Interface edits in a minibinder against mevalonate kinase

The binder covered a patch of Cardiobacteriaceae mevalonate kinase where helices, strands and loops meet, with nonpolar side chains in the middle and charged ones nearby. It was a 74-residue minibinder that reached this surface with two helices. All structures and binding outcomes here came from computation, not measurement.

Target sequence: MTKTLTASAPGSIMITGEHAVVYGAPAIVCAIEQRIRIRVITRTDREIHIESALAAHHTDLATLADHPQLRFLIAALRQNPPASGLDIAIDSDIDPTLGLGSSAAVTAAITALLYRLRGQNPDLLALHRAAYRTILTVQQRGSGADLAASLAGGIIAYQNRPFTVITPLPAPPSGLSLRYAGYKTPTAEVLARIAASATVDPEYYRDLYDRMGASSARSIAAAERGDWADFYHELNQYQEHMTALGVCDHTQAEHLAAARPQAHAVKISGSGLGDCILALADQPPPQHQAVVIAKTGVRFA

Starting binder, the initial running best: MTEKQLKKFIKITKEMIDMAEEFAEEMKELKKELKRARKKGNKDMVDWLQKRWKVRLKPFFRVQKERAEQIEAL

Predicted complex (target, then binder):
Amino acid sequence: MTKTLTASAPGSIMITGEHAVVYGAPAIVCAIEQRIRIRVITRTDREIHIESALAAHHTDLATLADHPQLRFLIAALRQNPPASGLDIAIDSDIDPTLGLGSSAAVTAAITALLYRLRGQNPDLLALHRAAYRTILTVQQRGSGADLAASLAGGIIAYQNRPFTVITPLPAPPSGLSLRYAGYKTPTAEVLARIAASATVDPEYYRDLYDRMGASSARSIAAAERGDWADFYHELNQYQEHMTALGVCDHTQAEHLAAARPQAHAVKISGSGLGDCILALADQPPPQHQAVVIAKTGVRFA
Amino acid sequence: MTEKQLKKFIKITKEMIDMAEEFAEEMKELKKELKRARKKGNKDMVDWLQKRWKVRLKPFFRVQKERAEQIEAL
């Protein structure tokens, strides 16, 4: 019997907790209204046919041949193969070059679909665990924070270890907006630069990560009690830690300075050395684009 | 109980054991992180960690109960 299933998942942005979250610090991450949609139709054979704006790819259940533009999709299929072949169509509102969690969103949507095809409906944490395993298979790294936002929706507090925490947070009264630097540095390269510096002065960097984690924890507590002045203060403090970490280049510093007078808080969103500047302000600062929070995470149509 | 039922019983029991072992490892790691945060005087991390272990506990017991009910239904 032919089945048609469609799921969508939102992109995401980091509010705070970048880098430190990998070492067990909490983070705040937000789902954004741009979504990836995946539609699957079951086939009577064992062929896998994938269509998207980035690639068309034909393979089968015996091979599940990889494709450079579809690595997360193929990894998810390999991890949880369907019972039959599939026609898969992917449509996305997310610009994959802006650091808006496109890979996590696609992984969230396909993972949910593959469970649903088996008549299963895992809870949020089980779904995160499965999808996170897929992401780690492809990238060998990542905190899982963007994935958590794509699954849960809204603004969330997130912890990677010692165990996964995904809990909703109230939204700040200010608007959110982003300005893209115009370039990205691959996360692996950013981490290598930090690691090189940390080799020279490991105690300094350990203490820096501790301060970052404390700032993230204070940000979450402030949000939970509705103390938005304290929330904005801690976000600005986190940006100072990001600068000390060495991930704020000259261009980013200029973008931060340009936005600061018109915002309650400004900081890098993402790993740094590129990516976006996040502003929390009543109106978007110049060259910032407003961000709308997605209330709903992964969902079926 | 059929052989098919017994195989299913064994599979579910192993899943419950694996989950319990994973949970124990998470609690050991939590203990280490709490000790470290307290030694460093990091009150904000202590507060965060203490509030969040219950978030983990509830779904652990819920899933274990569901699996036990599956075994009883065999």
């Amino acid at each position: 019997m032919t089945k048609t299933l469609t799921a969508s998942a939102p992109g995401s942005i980091m509010i705070t907790g970048e880098h430190a979250v990998v070492y067990g610090a909490p983070a705040i991450v937000c789902a954004i209204e741009q979504r990836i949609r995946i539609r699957v139709i079951t086939r009577t054979d064992r062929e896998i046919h994938i269509e998207s704006a980035l690639a068309a790819h034909h393979t089968d259940l015996a091979t599940l041949a990889d494709h450079p533009q579809l690595r997360f999709l193929i990894a998810a299929l390999r991890q949880n193969p369907p019972a039959s072949g599939l026609d898969i169509a992917i449509d996305s509102d997310i610009d994959p070059t802006l650091g808006l969690g496109s890979s996590a969103a696609v992984t969230a949507a396909i993972t949910a679909l593959l469970y649903r095809l088996r008549g299963q409906n895992p809870d949020l944490l089980a779904l995160h665990r499965a999808a996170y395993r897929t992401i780690l298979t492809v990238q060998q790294r990542g905190s899982g924070a963007d994935l958590a936002a794509s699954l849960a929706g809204g603004i969330i507090a997130y912890q990677n270890r010692p165990f996964t925490v995904i809990t909703p947070l109230p939204a700040p009264p200010s608007g959110l907006s982003l300005r893209y630097a115009g370039y990205k540095t691959p996360t692996a390269e950013v981490l290598a630069r930090i690691a090189a510096s940390a080799t020279v002065d490991p105690e300094y960097y350990r203490d820096l990560y501790d301060r970052m984690g404390a700032s993230s924890a204070r940000s979450i507590a402030a949000a939970e009690r509705g103390d938005w002045a304290d929330f904005y203060h801690e976000l600005n403090q986190y940006q100072e830690h990001m600068t000390a970490l060495g991930v704020c280049d000259h261009t980013q510093a200029e973008h931060l300075a340009a936005a600061r007078p018109q915002a309650h808080a400004v900081k890098i969103s993402g790993s740094g050395l590129g990516d976006c500047i996040l502003a929390l302000a009543d109106q978007p600062p110049p060259q910032h684009q407003a961000v709308v929070i997605a209330k709903t995470g992964v969902r079926f149509a | 109980m059929t052989e098919k039922q017994l195989k299913k019983f064994i599979k579910i029991t192993k899943e419950m054991i694996d989950m319990a072992e994973e949970f124990a490892e998470e609690m050991k790691e939590l203990k280490k992180e709490l000790k470290r945060a307290r030694k460093k005087g990091n009150k904000d991390m202590v507060d965060w960690l203490q509030k969040r272990w219950k978030v983990r506990l509830k779904p652990f017991f819920r899933v274990q109960k569901e699996r036990a009910e599956q075994i009883e239904a065999l």

The first mutant, E22N/R36E, was predicted to be strongly destabilizing for binding. Binder Glu22 and Arg36 had formed salt bridges with target Arg129 and Asp210, respectively. The mutant could not be placed reliably, but removing one charge and reversing the other plausibly broke both pairs.

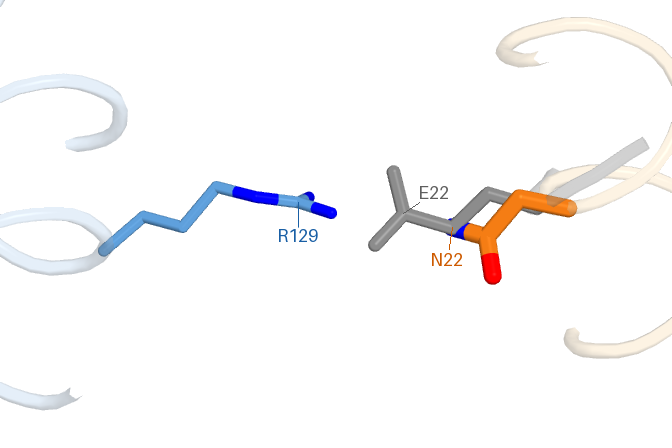
E22N overlaid on the earlier pose near target Arg129, with the old side chain gray, the new one orange and the target blue. Each close-up shows one of several predicted models, with close polar atoms joined by dashes; the text goes by what most predictions agree on, which may be fewer bonds.

The E22F/R56Y mutant was expected to associate far less readily than the running best. Phenylalanine could not replace the charge facing target Arg129, and tyrosine displaced an arginine that had rested against target Phe163. No dependable pose emerged to show which mattered more.

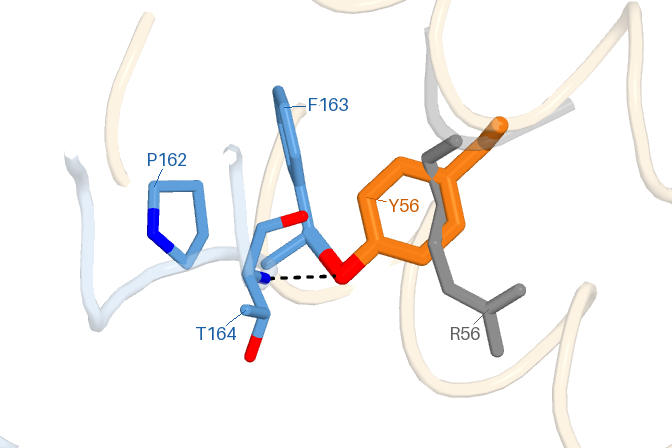
R56Y beside target Pro162, Phe163 and Thr164.

With E26F/M45H, predicted binding weakened sharply. Binder Glu26 had lain against target Phe163, and binder Met45 against target Pro26 and Gly213. Rigid rings may have fitted poorly where flexible chains had been, though the new geometry was uncertain.

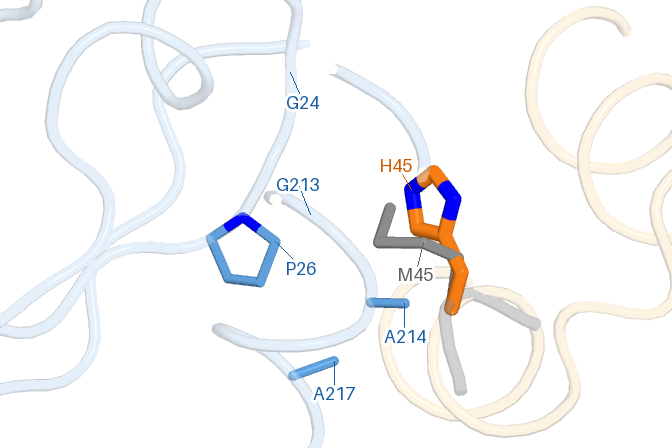
M45H overlaid on the earlier pose near target Pro26, Gly213 and Ala214.

The M27R/W48Y mutant, set against the running best, was modelled as a roughly equivalent binder and was not kept. Binder residue 27 lost its contact with target Phe163. Binder Tyr48 preserved the tryptophan's hydrogen bond to target Gln159 and its packing against Pro26 and Ile220, suggesting that a smaller polar ring could do similar work.

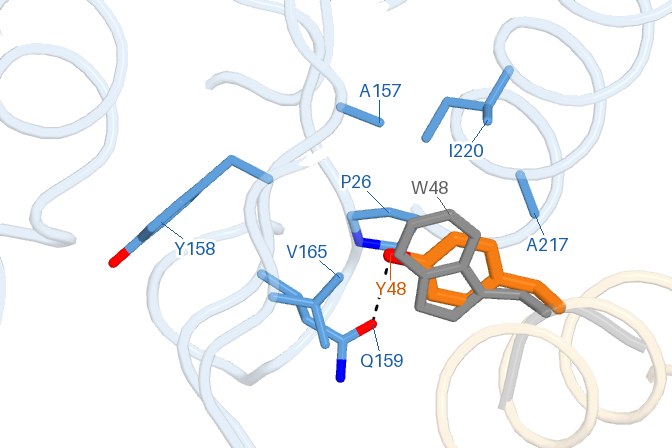
W48Y among target Pro26, Gln159, Ala217 and Ile220.

Computed binding after D44Y/M45S was far worse than that of the running best. Binder Asp44 had touched target Ala214 and paired with Arg218. Tyrosine may have crowded that spot, or serine may have been too short to reach target Pro26; the model was too uncertain to tell.

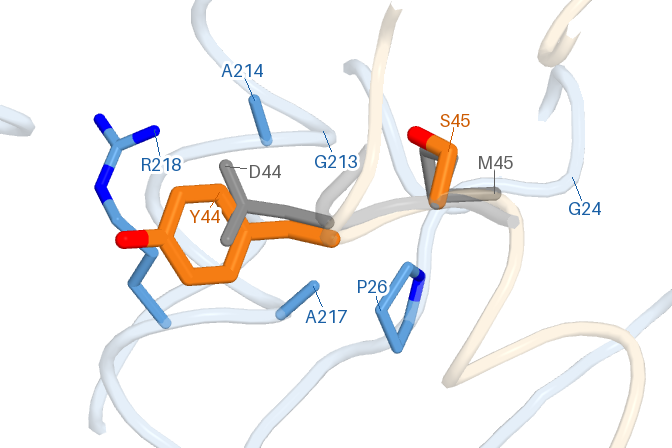
D44Y/M45S overlaid on the earlier pose near target Pro26, Ala214 and Arg218.

For E22Q/R36Q, the prediction was a large destabilization of binding, with no settled pose. Glutamine is polar but neutral, so it could form neither salt bridge to target Arg129 or Asp210. Losing these charges together was apparently costly even without a reversal.

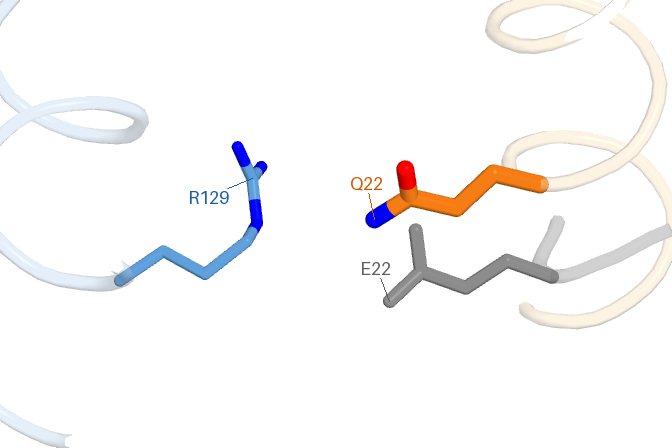
E22Q near target Arg129.

The E26S/E29Y mutant was predicted to associate much less readily than the running best. Binder Glu29 had paired with target Arg161 and leaned on Pro162. Tyrosine removed that charge, while serine at binder position 26 offered target Phe163 less surface. Either could have contributed, and the new contacts were unresolved.

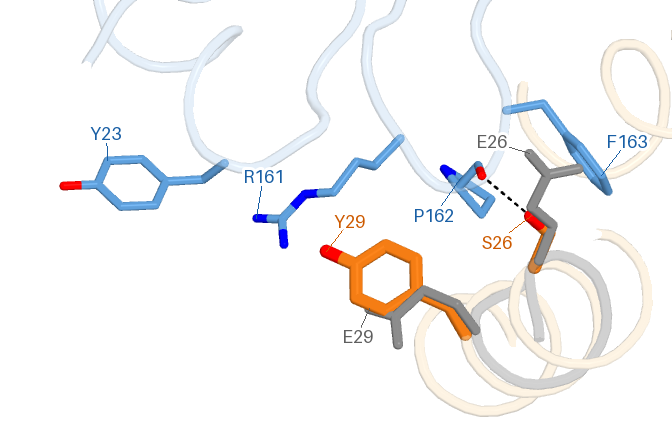
E26S/E29Y near target Arg161, Pro162 and Phe163.

With R52K/R56Y, modelled binding fell steeply. Binder Arg52 had contacted target Val165 and formed a salt bridge with Glu224. Lysine retained the charge, but no trustworthy pose showed whether it retained the bridge. Both mutants containing R56Y had fared badly, although neither isolated it.

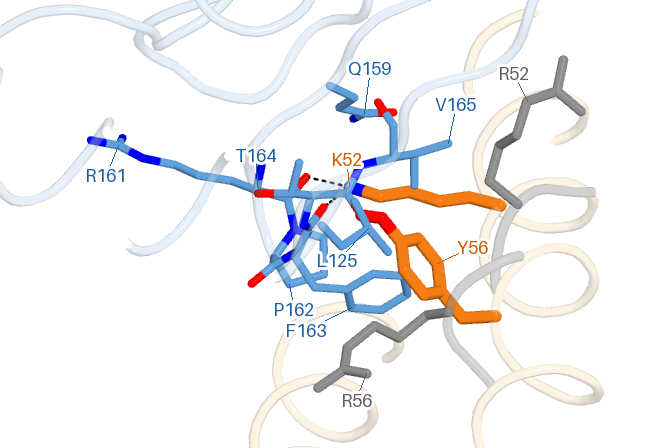
R52K/R56Y near target Leu125, Phe163 and Val165.

Set against the running best, D44P/P59H was a stronger predicted binder, and both edits were carried forward. Binder Pro44 gave up the salt bridge but stayed against target Ala214 and Arg218, near the start of the binder's second helix, where proline is often tolerated. Binder His59 kept the contact with target Leu125 and added a hydrogen bond to Asp123, while binder Lys51 gained a salt bridge to target Glu224. These polar contacts may explain the gain, but neither edit can be credited alone.

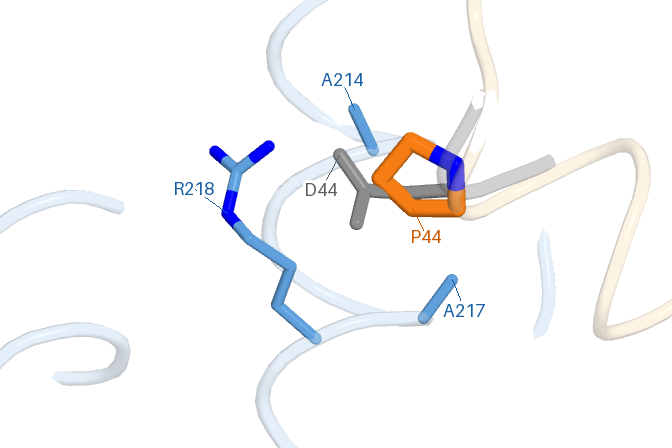
D44P beside target Ala214, Ala217 and Arg218.

Predicted binding after E26F/N42F was far worse than that of the new running best. Asn42, in the binder's loop, had only grazed target Asp210 and Ala214, and binder Glu26 had still met target Phe163. Bulky nonpolar rings may have suited one or both sites poorly, though no reliable structure confirmed this.

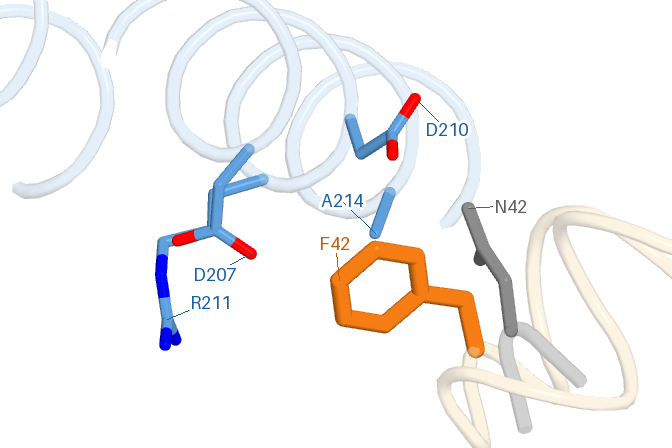
N42F near target Asp207, Asp210, Arg211 and Ala214.

N42Q/M45G was computed to be heavily destabilizing for binding, and its placement was unclear. Glycine removed the side chain that had covered target Pro26 and may also have loosened the helix. The milder loop edit could not be ruled out.

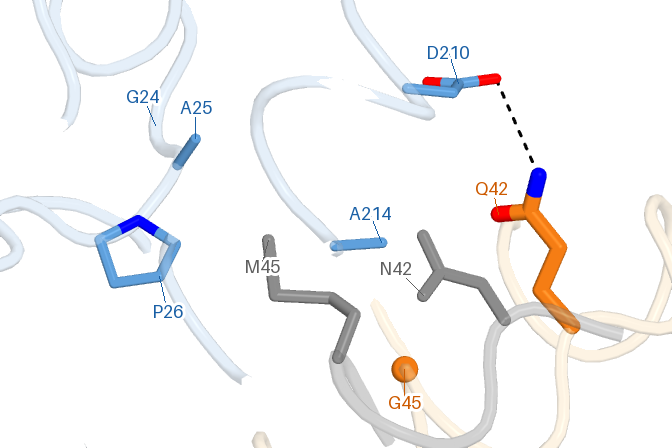
N42Q/M45G near target Pro26, Asp210 and Ala214.

The A37F/W48E mutant was expected to associate about as readily as the running best and was set aside. Binder Phe37 reached target Asp210, where alanine had made no consistent contact. Binder Glu48 lost the packing against target Ala157, Val165 and Ile220, yet touched Pro26 and Ala217 and still hydrogen bonded to Gln159. Gains and losses may have cancelled.

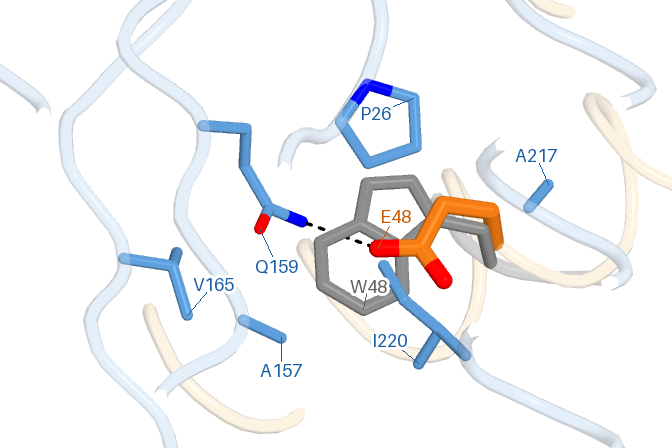
W48E among target Pro26, Gln159 and Ala217.

With W48H/R52A, predicted binding improved, and this mutant became the running best. Binder His48 held the hydrogen bond to target Gln159 and sat against Pro26 and Ala217. Binder Ala52 still touched target Phe163 but lost the arginine's contact with Val165 and hydrogen bond to Thr167. Binder Trp53 and Val55 now reached target Phe163 and Val165, respectively, so the two smaller side chains perhaps let their neighbours settle closer.

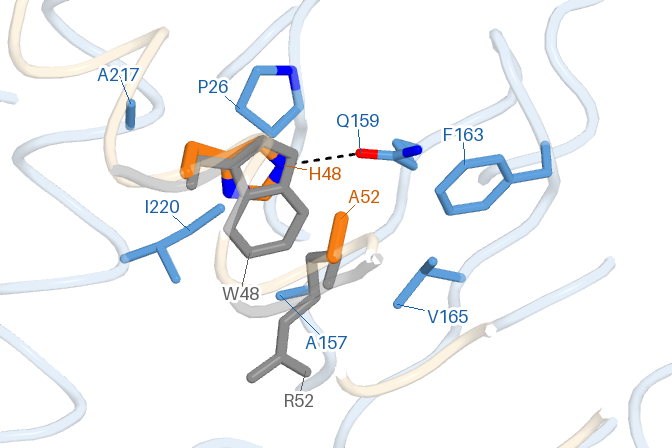
W48H/R52A among target Pro26, Gln159, Phe163 and Val165.

The E26A/A52V mutant, compared with the running best, was a weaker binder in the prediction. Both new side chains touched target Phe163, and the valine also reached Val165, but binder Trp53 and Val55 lost their contacts with those residues. The branched valine may have displaced them, or trimming binder Glu26 may have shifted the fit. New contacts elsewhere apparently did not compensate.

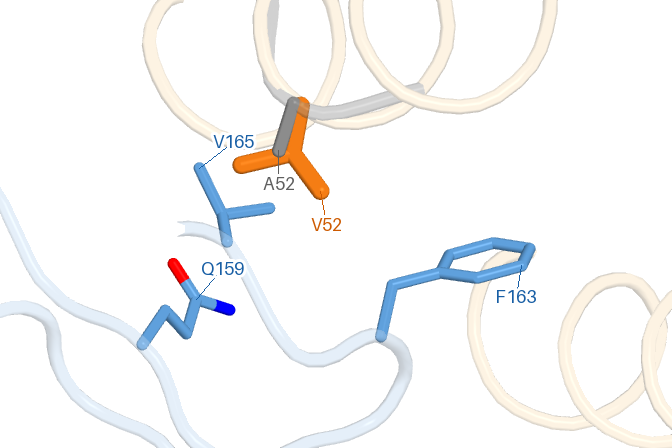
A52V beside target Gln159, Phe163 and Val165.

The best design overall carried D44P/W48H/R52A/P59H. It had a confidently modelled interface and was predicted to bind far better than the start.

Final sequence: MTEKQLKKFIKITKEMIDMAEEFAEEMKELKKELKRARKKGNKPMVDHLQKAWKVRLKHFFRVQKERAEQIEAL

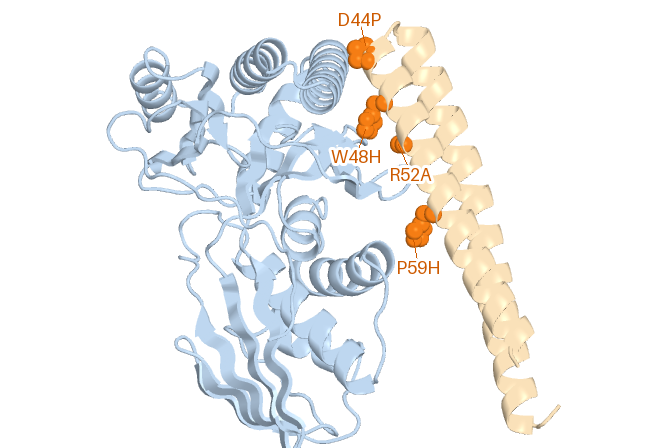
The whole final complex, with the target pale blue, the binder pale orange and the D44P/W48H/R52A/P59H side chains as orange spheres.

The predictions favored matched charges around a closely packed centre, although every edit was tested in a pair. Binder Glu22 faced target Arg129, while binder Arg36, Lys40, Lys51 and Arg62 met the target's acidic Asp207, Asp210, Glu224 and Asp123. Target Phe163 was surrounded by binder Glu26, Leu30, Ala52, Trp53 and Arg56, and target Pro26 was covered by the binder's flexible, nonpolar Met45.

At binder position 48, the common feature was a hydrogen bond to target Gln159, and bulk seemed dispensable. The favored combination put histidine there, a compact proline at 44, a small alanine at 52 and a hydrogen-bonding histidine at 59. The predictions disfavored mutants that removed the binder's charges at 22, 29 or 36, replaced its Glu26 or Met45, or put tyrosine at 56.